Client: The site on this bacterial S23 ribosomal protein mixes greasy side chains with amides and lysines, so a binder has to cover nonpolar surface while giving the polar groups partners to replace water.

The target is: MATITTFEDLKVWQASRSLNKRMFEILSKRQDQNRGFLINHLFKTSGSIMDNIAEGFERDGNKEFKNFLSYSKGSAGELISQLYRALDIEIINQNEFNELKEKTNTIANQLGALMNYLKTSPYKGKKFTEPPSKYSS

The starting minibinder is: DDDEELSEDEMMREARRFYREYLRAARENGGDVDIDAIMDKMSPLERLVAAYALIFLDPDDVQ

Predicted complex (target, then binder):
């Protein structure tokens, strides 16, 4: 049975790290001085997704965790908006946009599922266990 | 009538199935899947399976 004891154990944090790595791979090839503002903004926003998950986890308690997950989900929405701007000025192509948007939306949905789970979960502190396999009507 | 339990293996199988369908739907809709709306319409068991998938599974493992 999987037990979540550190933020590195969270799949959504791992996904956000992977998103950041993929963004670096794509955008590092576009060292264009005229577009540096948007590229830096993209990195800041994608980093905020990742960092807010970690900060929420470290603060203990469902309320604080949910608050920071909400901030992270907001940053995911902001990143999608920025990806459209990057597409429109051709910093990224359509295939790159589709890939990054899909990854970002999946993270947003994972955040929503986790926030919903925490509403009814007896989670306390930094320890988090898998949802129970038992259910009742 | 919901006293049934899923074994860990059954939960994993159902969660992997859900996640594959989720990823397929996301790809077909440009990533535009509203999981909150979908989960609101689910039974308690379906919601548990979906939460397990999205919280604990890696998309690379379910392809």
């Amino acid at each position: 049975m999987a037990t979540i004891t550190t933020f590195e154990d969270l799949k959504v944090w791992q996904a956000s790290r992977s998103l950041n790595k993929r963004m670096f791979e794509i955008l590092s090839k576009r060292q264009d001085q005229n577009r540096g503002f948007l590229i830096n903004h993209l990195f800041k926003t994608s980093g905020s997704i990742m960092d807010n998950i970690a900060e929420g986890f470290e603060r203990d308690g469902n309320k604080e965790f949910k608050n920071f997950l909400s901030y992270s989900k907001g940053s995911a929405g902001e990143l999608i908006s920025q990806l459209y701007r990057a597409l429109d000025i051709e910093i990224i192509n359509q295939n790159e946009f589709n890939e990054l948007k899909e990854k970002t939306n999946t993270i947003a949905n994972q955040l929503g599922a986790l926030m919903n789970y925490l509403k009814t979960s007896p989670y306390k502190g930094k320890k988090f266990t898998e949802p129970p396999s038992k259910y009742s009507s | 009538d919901d006293d049934e339990e899923l074994s860990e293996d059954e939960m994993m199988r159902e969660a992997r199935r859900f996640y594959r369908e989720y990823l397929r739907a996301a790809r077909e809709n440009g990533g535009d899947v509203d999981i909150d709306a979908i989960m609101d319409k689910m039974s308690p068991l379906e919601r548990l399976v979906a939460a397990y998938a999205l919280i604990f599974l890696d998309p690379d493992d379910v392809q």

How do they meet?

Consultant: The structures and binding outcomes here are all computed predictions, not measurements. On the binder's third helix, L54 and I55 lie around target A113, while F56 sits among target I4, F128, E130 and P131. Binder Y22 and the backbone of V33 hydrogen-bond to target N109, and binder D36 forms a salt bridge with target K73. This design is our first reference, and any design that improves on the reference replaces it.

Client: Take R47Y, Y52F and F56L, all in the binder's third helix. R47 grazes target N116, Y52 rests on target E130, and F56 has the contacts you describe.

Consultant: Together they are predicted to weaken binding, so the reference stays. The model cannot place this design reliably. Leucine may cover less surface than the F56 ring, but the three effects cannot be separated.

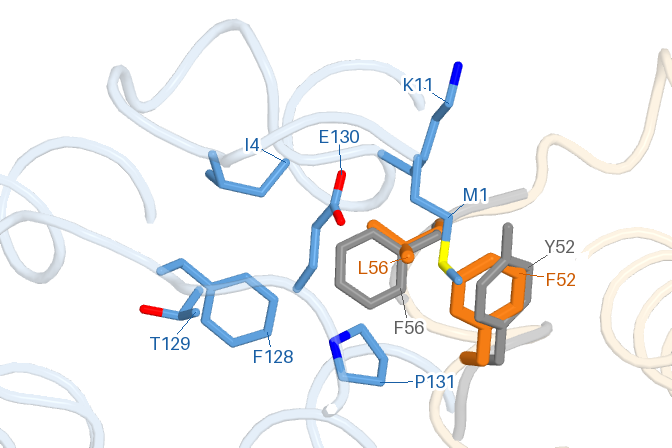
F56L and Y52F near target I4, F128, E130 and P131, with old side chains gray, new ones orange and target residues blue. These views use one predicted model apiece and draw its polar contacts as dashes; the discussion ignores those that don't recur across predictions.

Client: What about the loop changes D3F and G31S? D3 brushes target S136, and the G31 backbone hydrogen-bonds to target N105.

Consultant: They are predicted to be harmless but no help, and are not kept. F3 finds no lasting partner. S31 lies against N105 and hydrogen-bonds to target K101, perhaps just trading one polar contact for another.

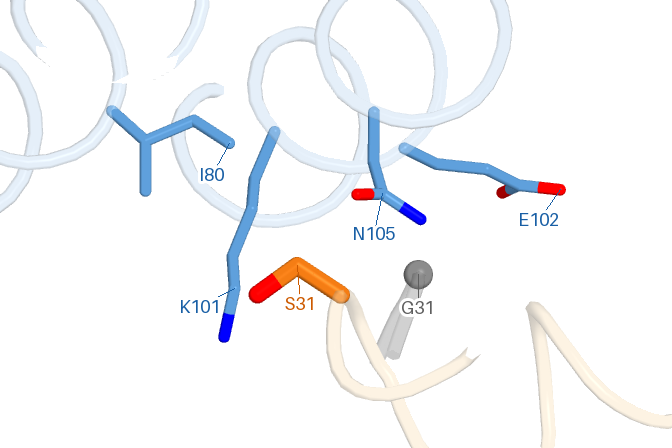
G31S beside target K101, E102 and N105.

Client: And E5I in the opening loop, I38L in the second helix and A51S in the third? None of the old residues keeps contact with the target.

Consultant: This set is predicted to be helpful and becomes the reference. I5 leans on target K134, S51 lightly meets target A113 and N116, and L38 stays out of contact. Isoleucine may suit the lysine's hydrocarbon stem, though no single change can take the credit.

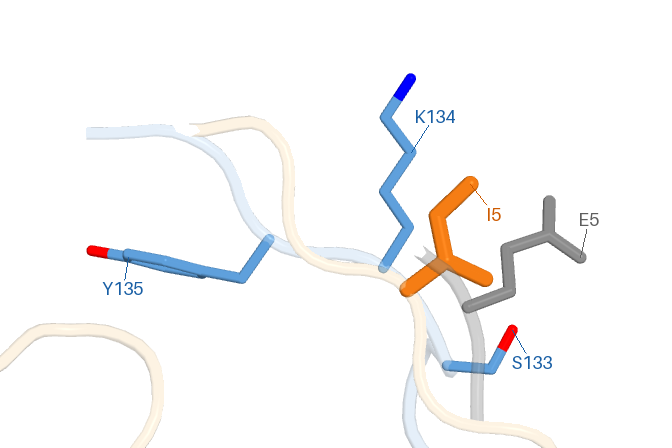
E5I with target S133, K134 and Y135.

Client: Next come D3M, Y22G and L54R. D3 now has no stable contact. Y22, in the first helix, touches and hydrogen-bonds to target T106 and N109. L54 rests on target Q110 and A113, its backbone bonding to Q110.

Consultant: By the model, this design is far less likely to bind, and it is dropped. No dependable pose emerges. Glycine removes the ring and hydroxyl and may loosen the helix, while arginine puts charge on a nonpolar contact. Either could be costly.

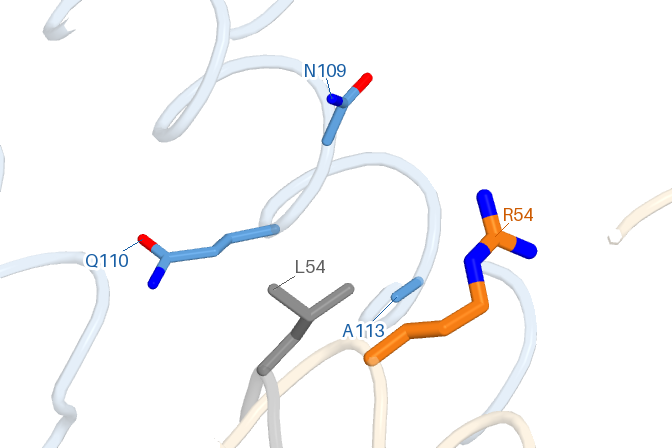
L54R with target N109, Q110 and A113.

Client: How do I5R and L54H fare? They replace the isoleucine on target K134 and that same leucine.

Consultant: They are predicted to be harmful, with no clear placement, so the reference holds. Arginine may be repelled by the lysine, and histidine is a flatter, more polar partner for target A113 than leucine.

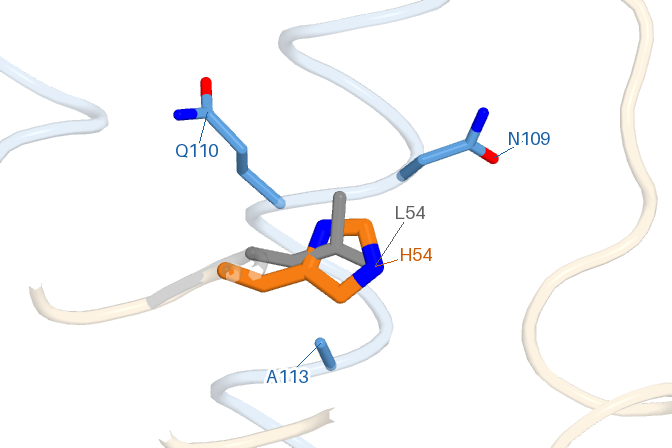
L54H beside target N109, Q110 and A113.

Client: Consider E8W and Y22Q in the first helix. E8 touches target M1, and Y22 bonds to target T106 and N109.

Consultant: Predicted binding weakens sharply, the pose is uncertain, and neither change is kept. Glutamine can hydrogen-bond but may lack tyrosine's reach and broad face. The bulky tryptophan could also contribute.

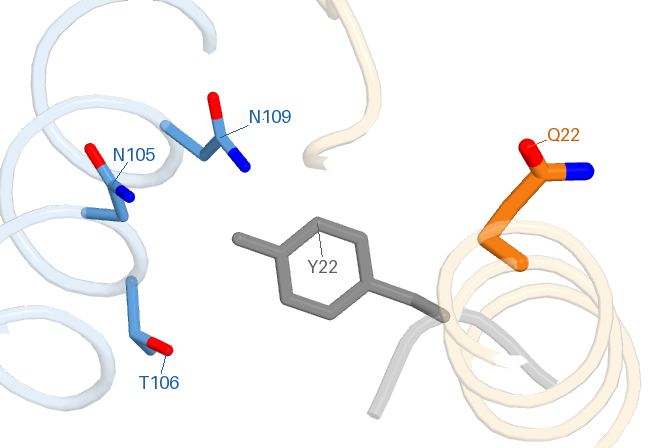
Y22Q with target N105, T106 and N109.

Client: What does M39L do alone? This second-helix methionine lies against target A113.

Consultant: It is predicted to weaken binding, so methionine stays. L39 still touches A113, and the contacts do not explain the loss. Possibly a flexible, unbranched chain fits the space better.

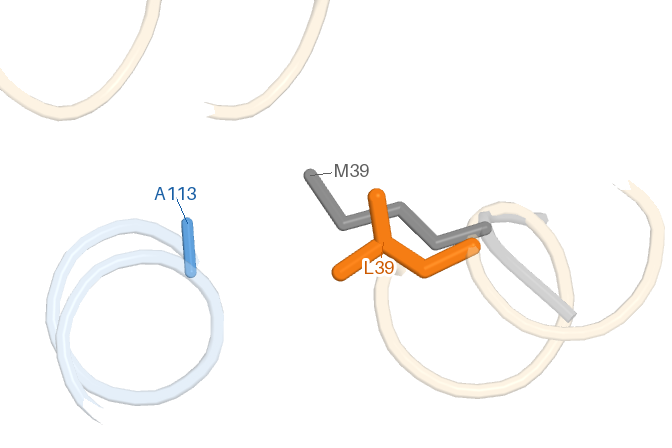
M39L next to target A113.

Client: Then Y22H with P44N? Y22 has its bonds to target T106 and N109, and P44, in the third helix, rests on target Y135.

Consultant: The pair is predicted to be very harmful and is set aside. The model finds no convincing arrangement. The designs with glycine, glutamine or histidine in place of Y22 all fare much worse, which suggests that its long ring and hydroxyl matter, although each carries other changes.

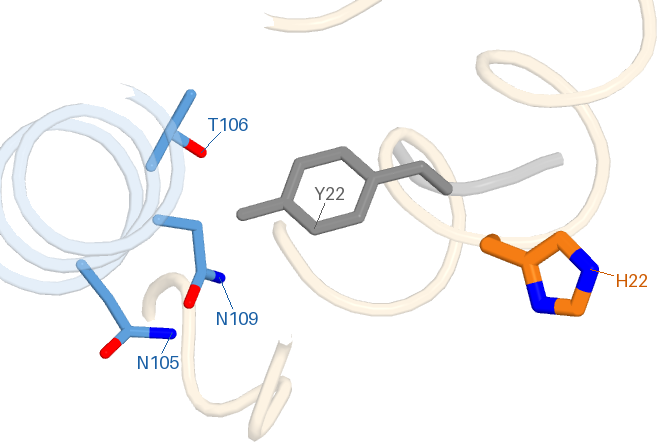
Y22H near target N105, T106 and N109, with the variant laid onto the earlier design's pose.

Client: What of R47A and I55V in the third helix? R47 skims target N116, while I55 contacts target A113, L114 and Y117.

Consultant: They are predicted to strengthen binding, giving a new reference. A47 still skims N116, and V55 keeps A113 and L114. The binder shifts: its M39 moves from target A113 to N116, its L48 meets Y117, and its S51 settles on A113. Binder Y22 loses its bond to target T106, and binder F56 leaves target P131. The smaller side chains may let the helix seat differently.

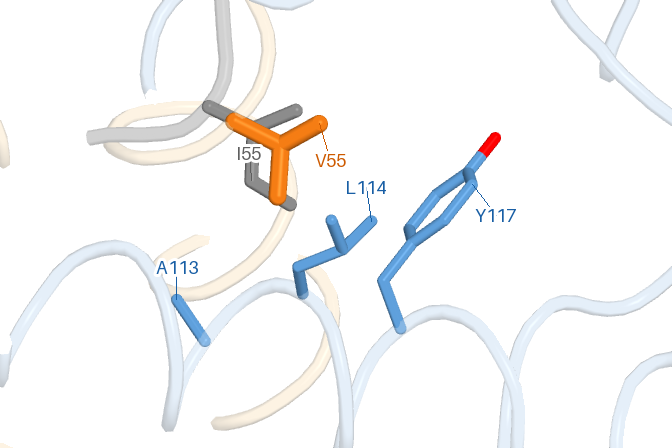
I55V with target A113, L114 and Y117.

Client: Now D34S and Y52V. In the loop before the second helix, D34 just reaches target N109. Y52 currently lies on target M1.

Consultant: This design is more likely to bind, by the model, and both changes carry forward. S34 remains at the fringe of N109, and V52 rests on target Y117, while binder Y22 stops packing against N109. Compact valine may suit the Y117 ring, and the smaller, uncharged loop residue may also help.

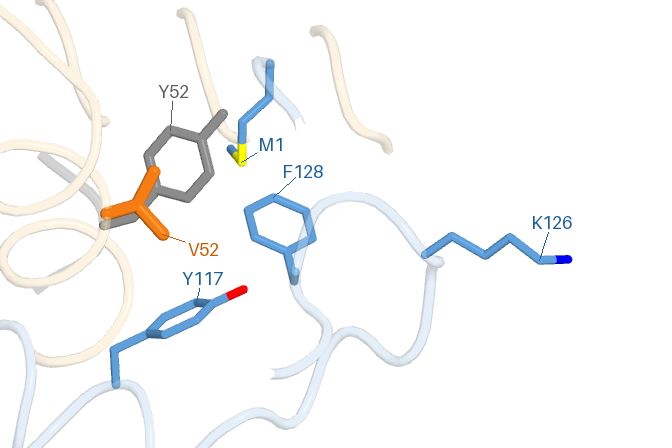
Y52V among target M1, Y117, K126 and F128.

Client: How about E8D, M12E and S51A? In the first helix, E8 bonds to the backbone of target M1, which M12 also touches. S51 sits against target A113 and Y117, hydrogen-bonding to the A113 backbone and to target N116.

Consultant: They are predicted to weaken binding greatly, so the reference stands. The pose moves, D8 only grazes target K126, and E12 stays on M1. Binder M39 gains target A113, and binder V52 gains M1. A51 keeps its packing but loses the hydrogen bonds. The missing hydroxyl is a plausible cause, as is the new charge at position 12.

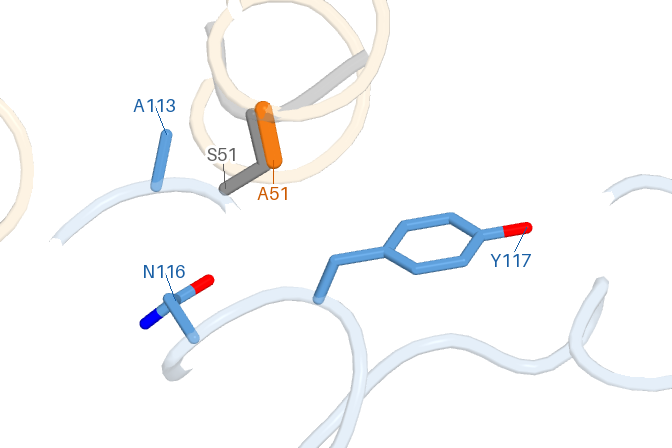
S51A with target A113, N116 and Y117.

Client: And R17P with S34D? R17, in the first helix, has no regular target partner, and S34 only brushes target N109.

Consultant: The pair is predicted to be harmful and is discarded. The binder shifts, though P17 makes no stable contact and D34 still brushes N109. Proline may distort the helix, and the return of aspartate may suit the loop less well.

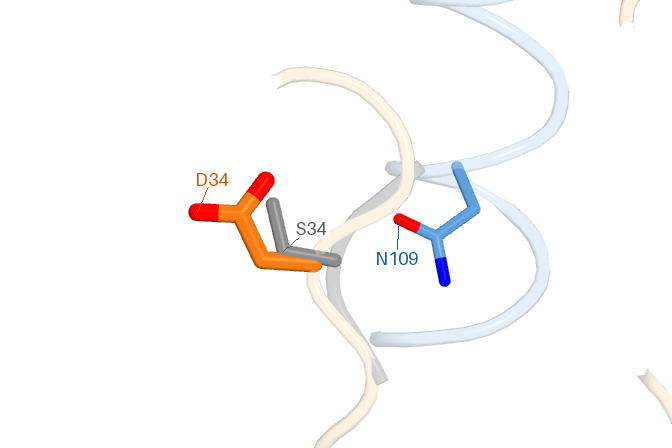
S34D near target N109.

Client: What happens with L54Y alone? The leucine now lies against target N109 and A113.

Consultant: The model makes binding far less likely and gives no trustworthy pose, so leucine stays. Here the loss belongs to one position. Taken with the arginine and histidine designs, it suggests a snug space suited to a medium aliphatic side chain.

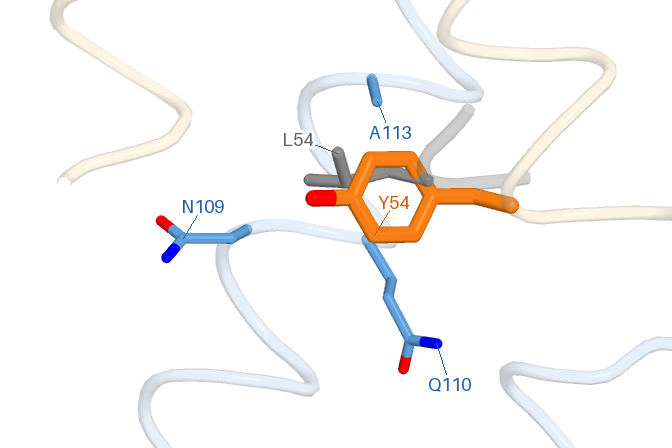
L54Y with target N109, Q110 and A113.

Client: Take S34T and D58E. S34 is at the edge of target N109, and D58, in the loop after the third helix, forms a salt bridge with target K11.

Consultant: These are predicted to be very harmful and are not kept. Yet T34 still grazes N109, and E58 keeps the bridge while also lying against K11. The contacts offer no explanation for so large a loss.

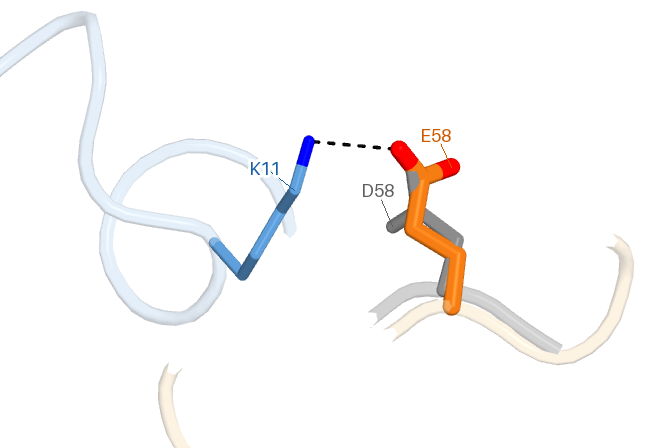
D58E beside target K11.

Client: How do L6R, D36S and V52S fare together? L6, in the opening loop, has no lasting target contact. D36, in the second helix, forms the salt bridge with target K73, and V52, in the third, rests on target Y117.

Consultant: This design is much less likely to bind, by the model, so the reference holds. No reliable placement is found. Serine cannot keep the salt bridge at 36 and offers the Y117 ring little nonpolar surface at 52. Either loss could matter, but none of the three changes is tested alone.

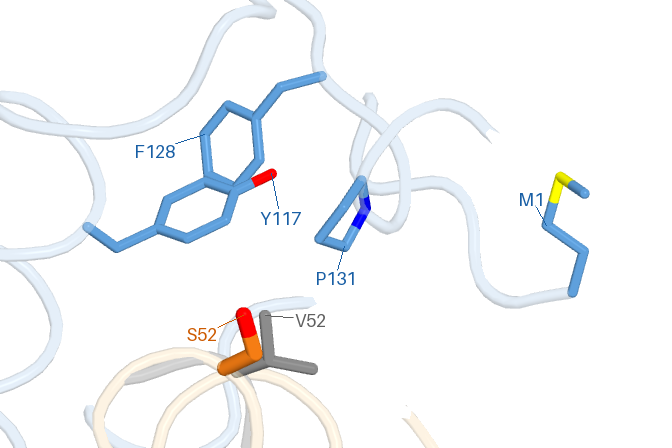
V52S among target M1, Y117, F128 and P131.

Client: And S34E by itself, at the loop's light contact with target N109?

Consultant: It is predicted to weaken binding, so serine remains. E34 touches N109 just as lightly, so the contacts give no reason. Since aspartate and threonine also appear in less favored designs, this loop may prefer a side chain as small as serine's.

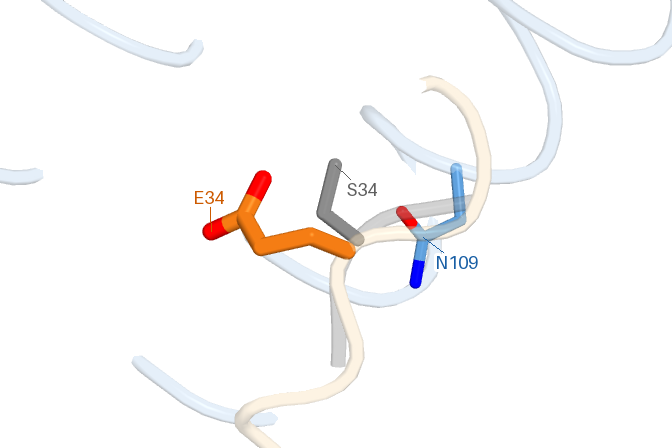
S34E next to target N109.

Client: What about A26M? This first-helix alanine makes no sustained contact with the target.

Consultant: It is predicted to be helpful and joins the reference. M26 reaches target T106. The longer chain probably adds nonpolar contact with threonine's methyl group across a gap that alanine cannot span.

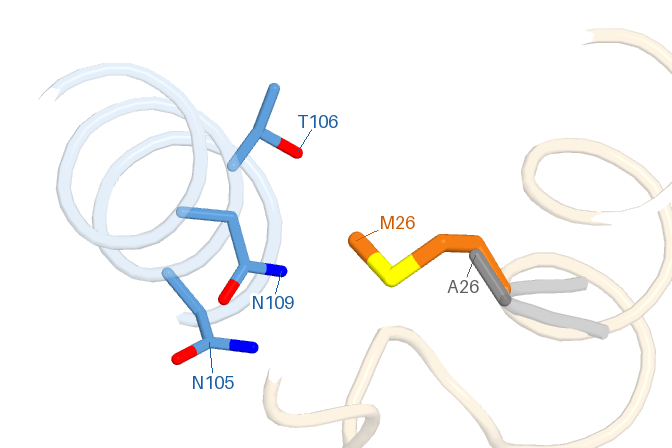
A26M with target N105, T106 and N109.

Client: And D1A at the binder's tip, with P44I in the third helix? Neither old residue holds on to the target in this reference.

Consultant: They are predicted to be harmless, with no clear gain, so the reference is unchanged. Neither new side chain engages the target, which may be why. The backbone of binder A47 gains a hydrogen bond to target N116 without evident benefit.

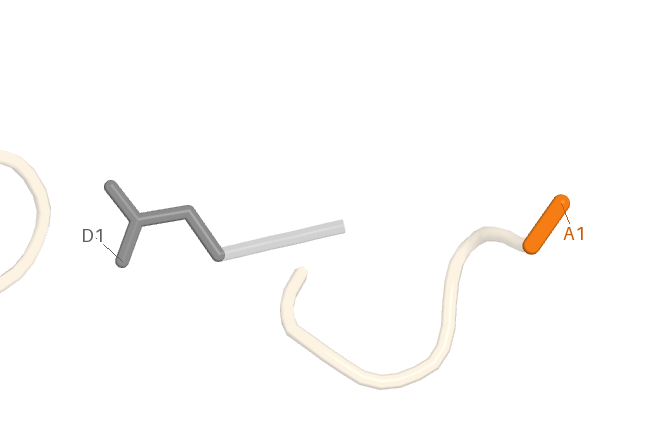
D1A, with the old binder laid onto the new pose and no target residue close enough to draw.

Client: Which design is best overall?

Consultant: The one carrying E5I, A26M, D34S, I38L, R47A, A51S, Y52V and I55V. By the model, it is far more likely to bind than the start, and its interface is confidently placed.

Its sequence is: DDDEILSEDEMMREARRFYREYLRAMRENGGDVSIDALMDKMSPLEALVASVALVFLDPDDVQ

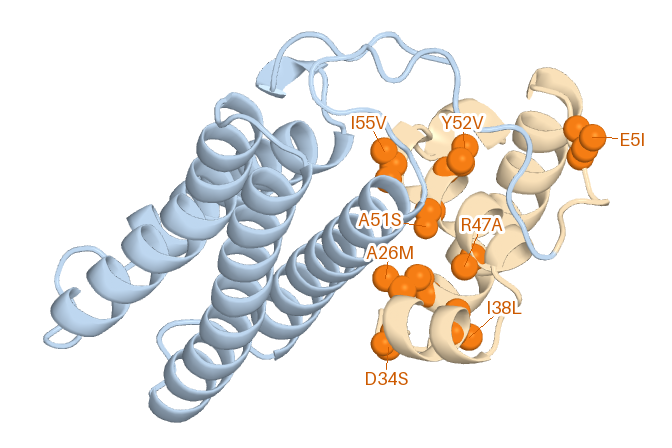
The whole final complex, with the target pale blue, the binder pale orange and side chains that differ from the start as orange spheres.

Client: So what does this target want from a binder?

Consultant: The predictions favor compact aliphatic side chains around target A113, L114 and Y117, supplied by binder L48, V52, L54 and V55. Among them, the small hydroxyl of binder S51 bonds to target N116 and the A113 backbone. Binder F56 lays a ring against target I4, Y117 and F128, and binder methionines 12, 26 and 39 reach target M1, T106 and N116 respectively.

On the polar side, they favor binder Y22 at target N109, backbone bonds from binder G31, V33 and I35 to the target's N105 and N109 pair, and serine at 34. Binder D36 and D58 pair with target K73 and K11.

Single changes give the firmest support for binder M26, S34, M39 and L54, arguing against glutamate at 34, leucine at 39 and especially tyrosine at 54. With less certainty, the predictions also disfavor replacing Y22, removing the S51 hydroxyl, or giving up the D36 charge together with the nonpolar side chain at 52.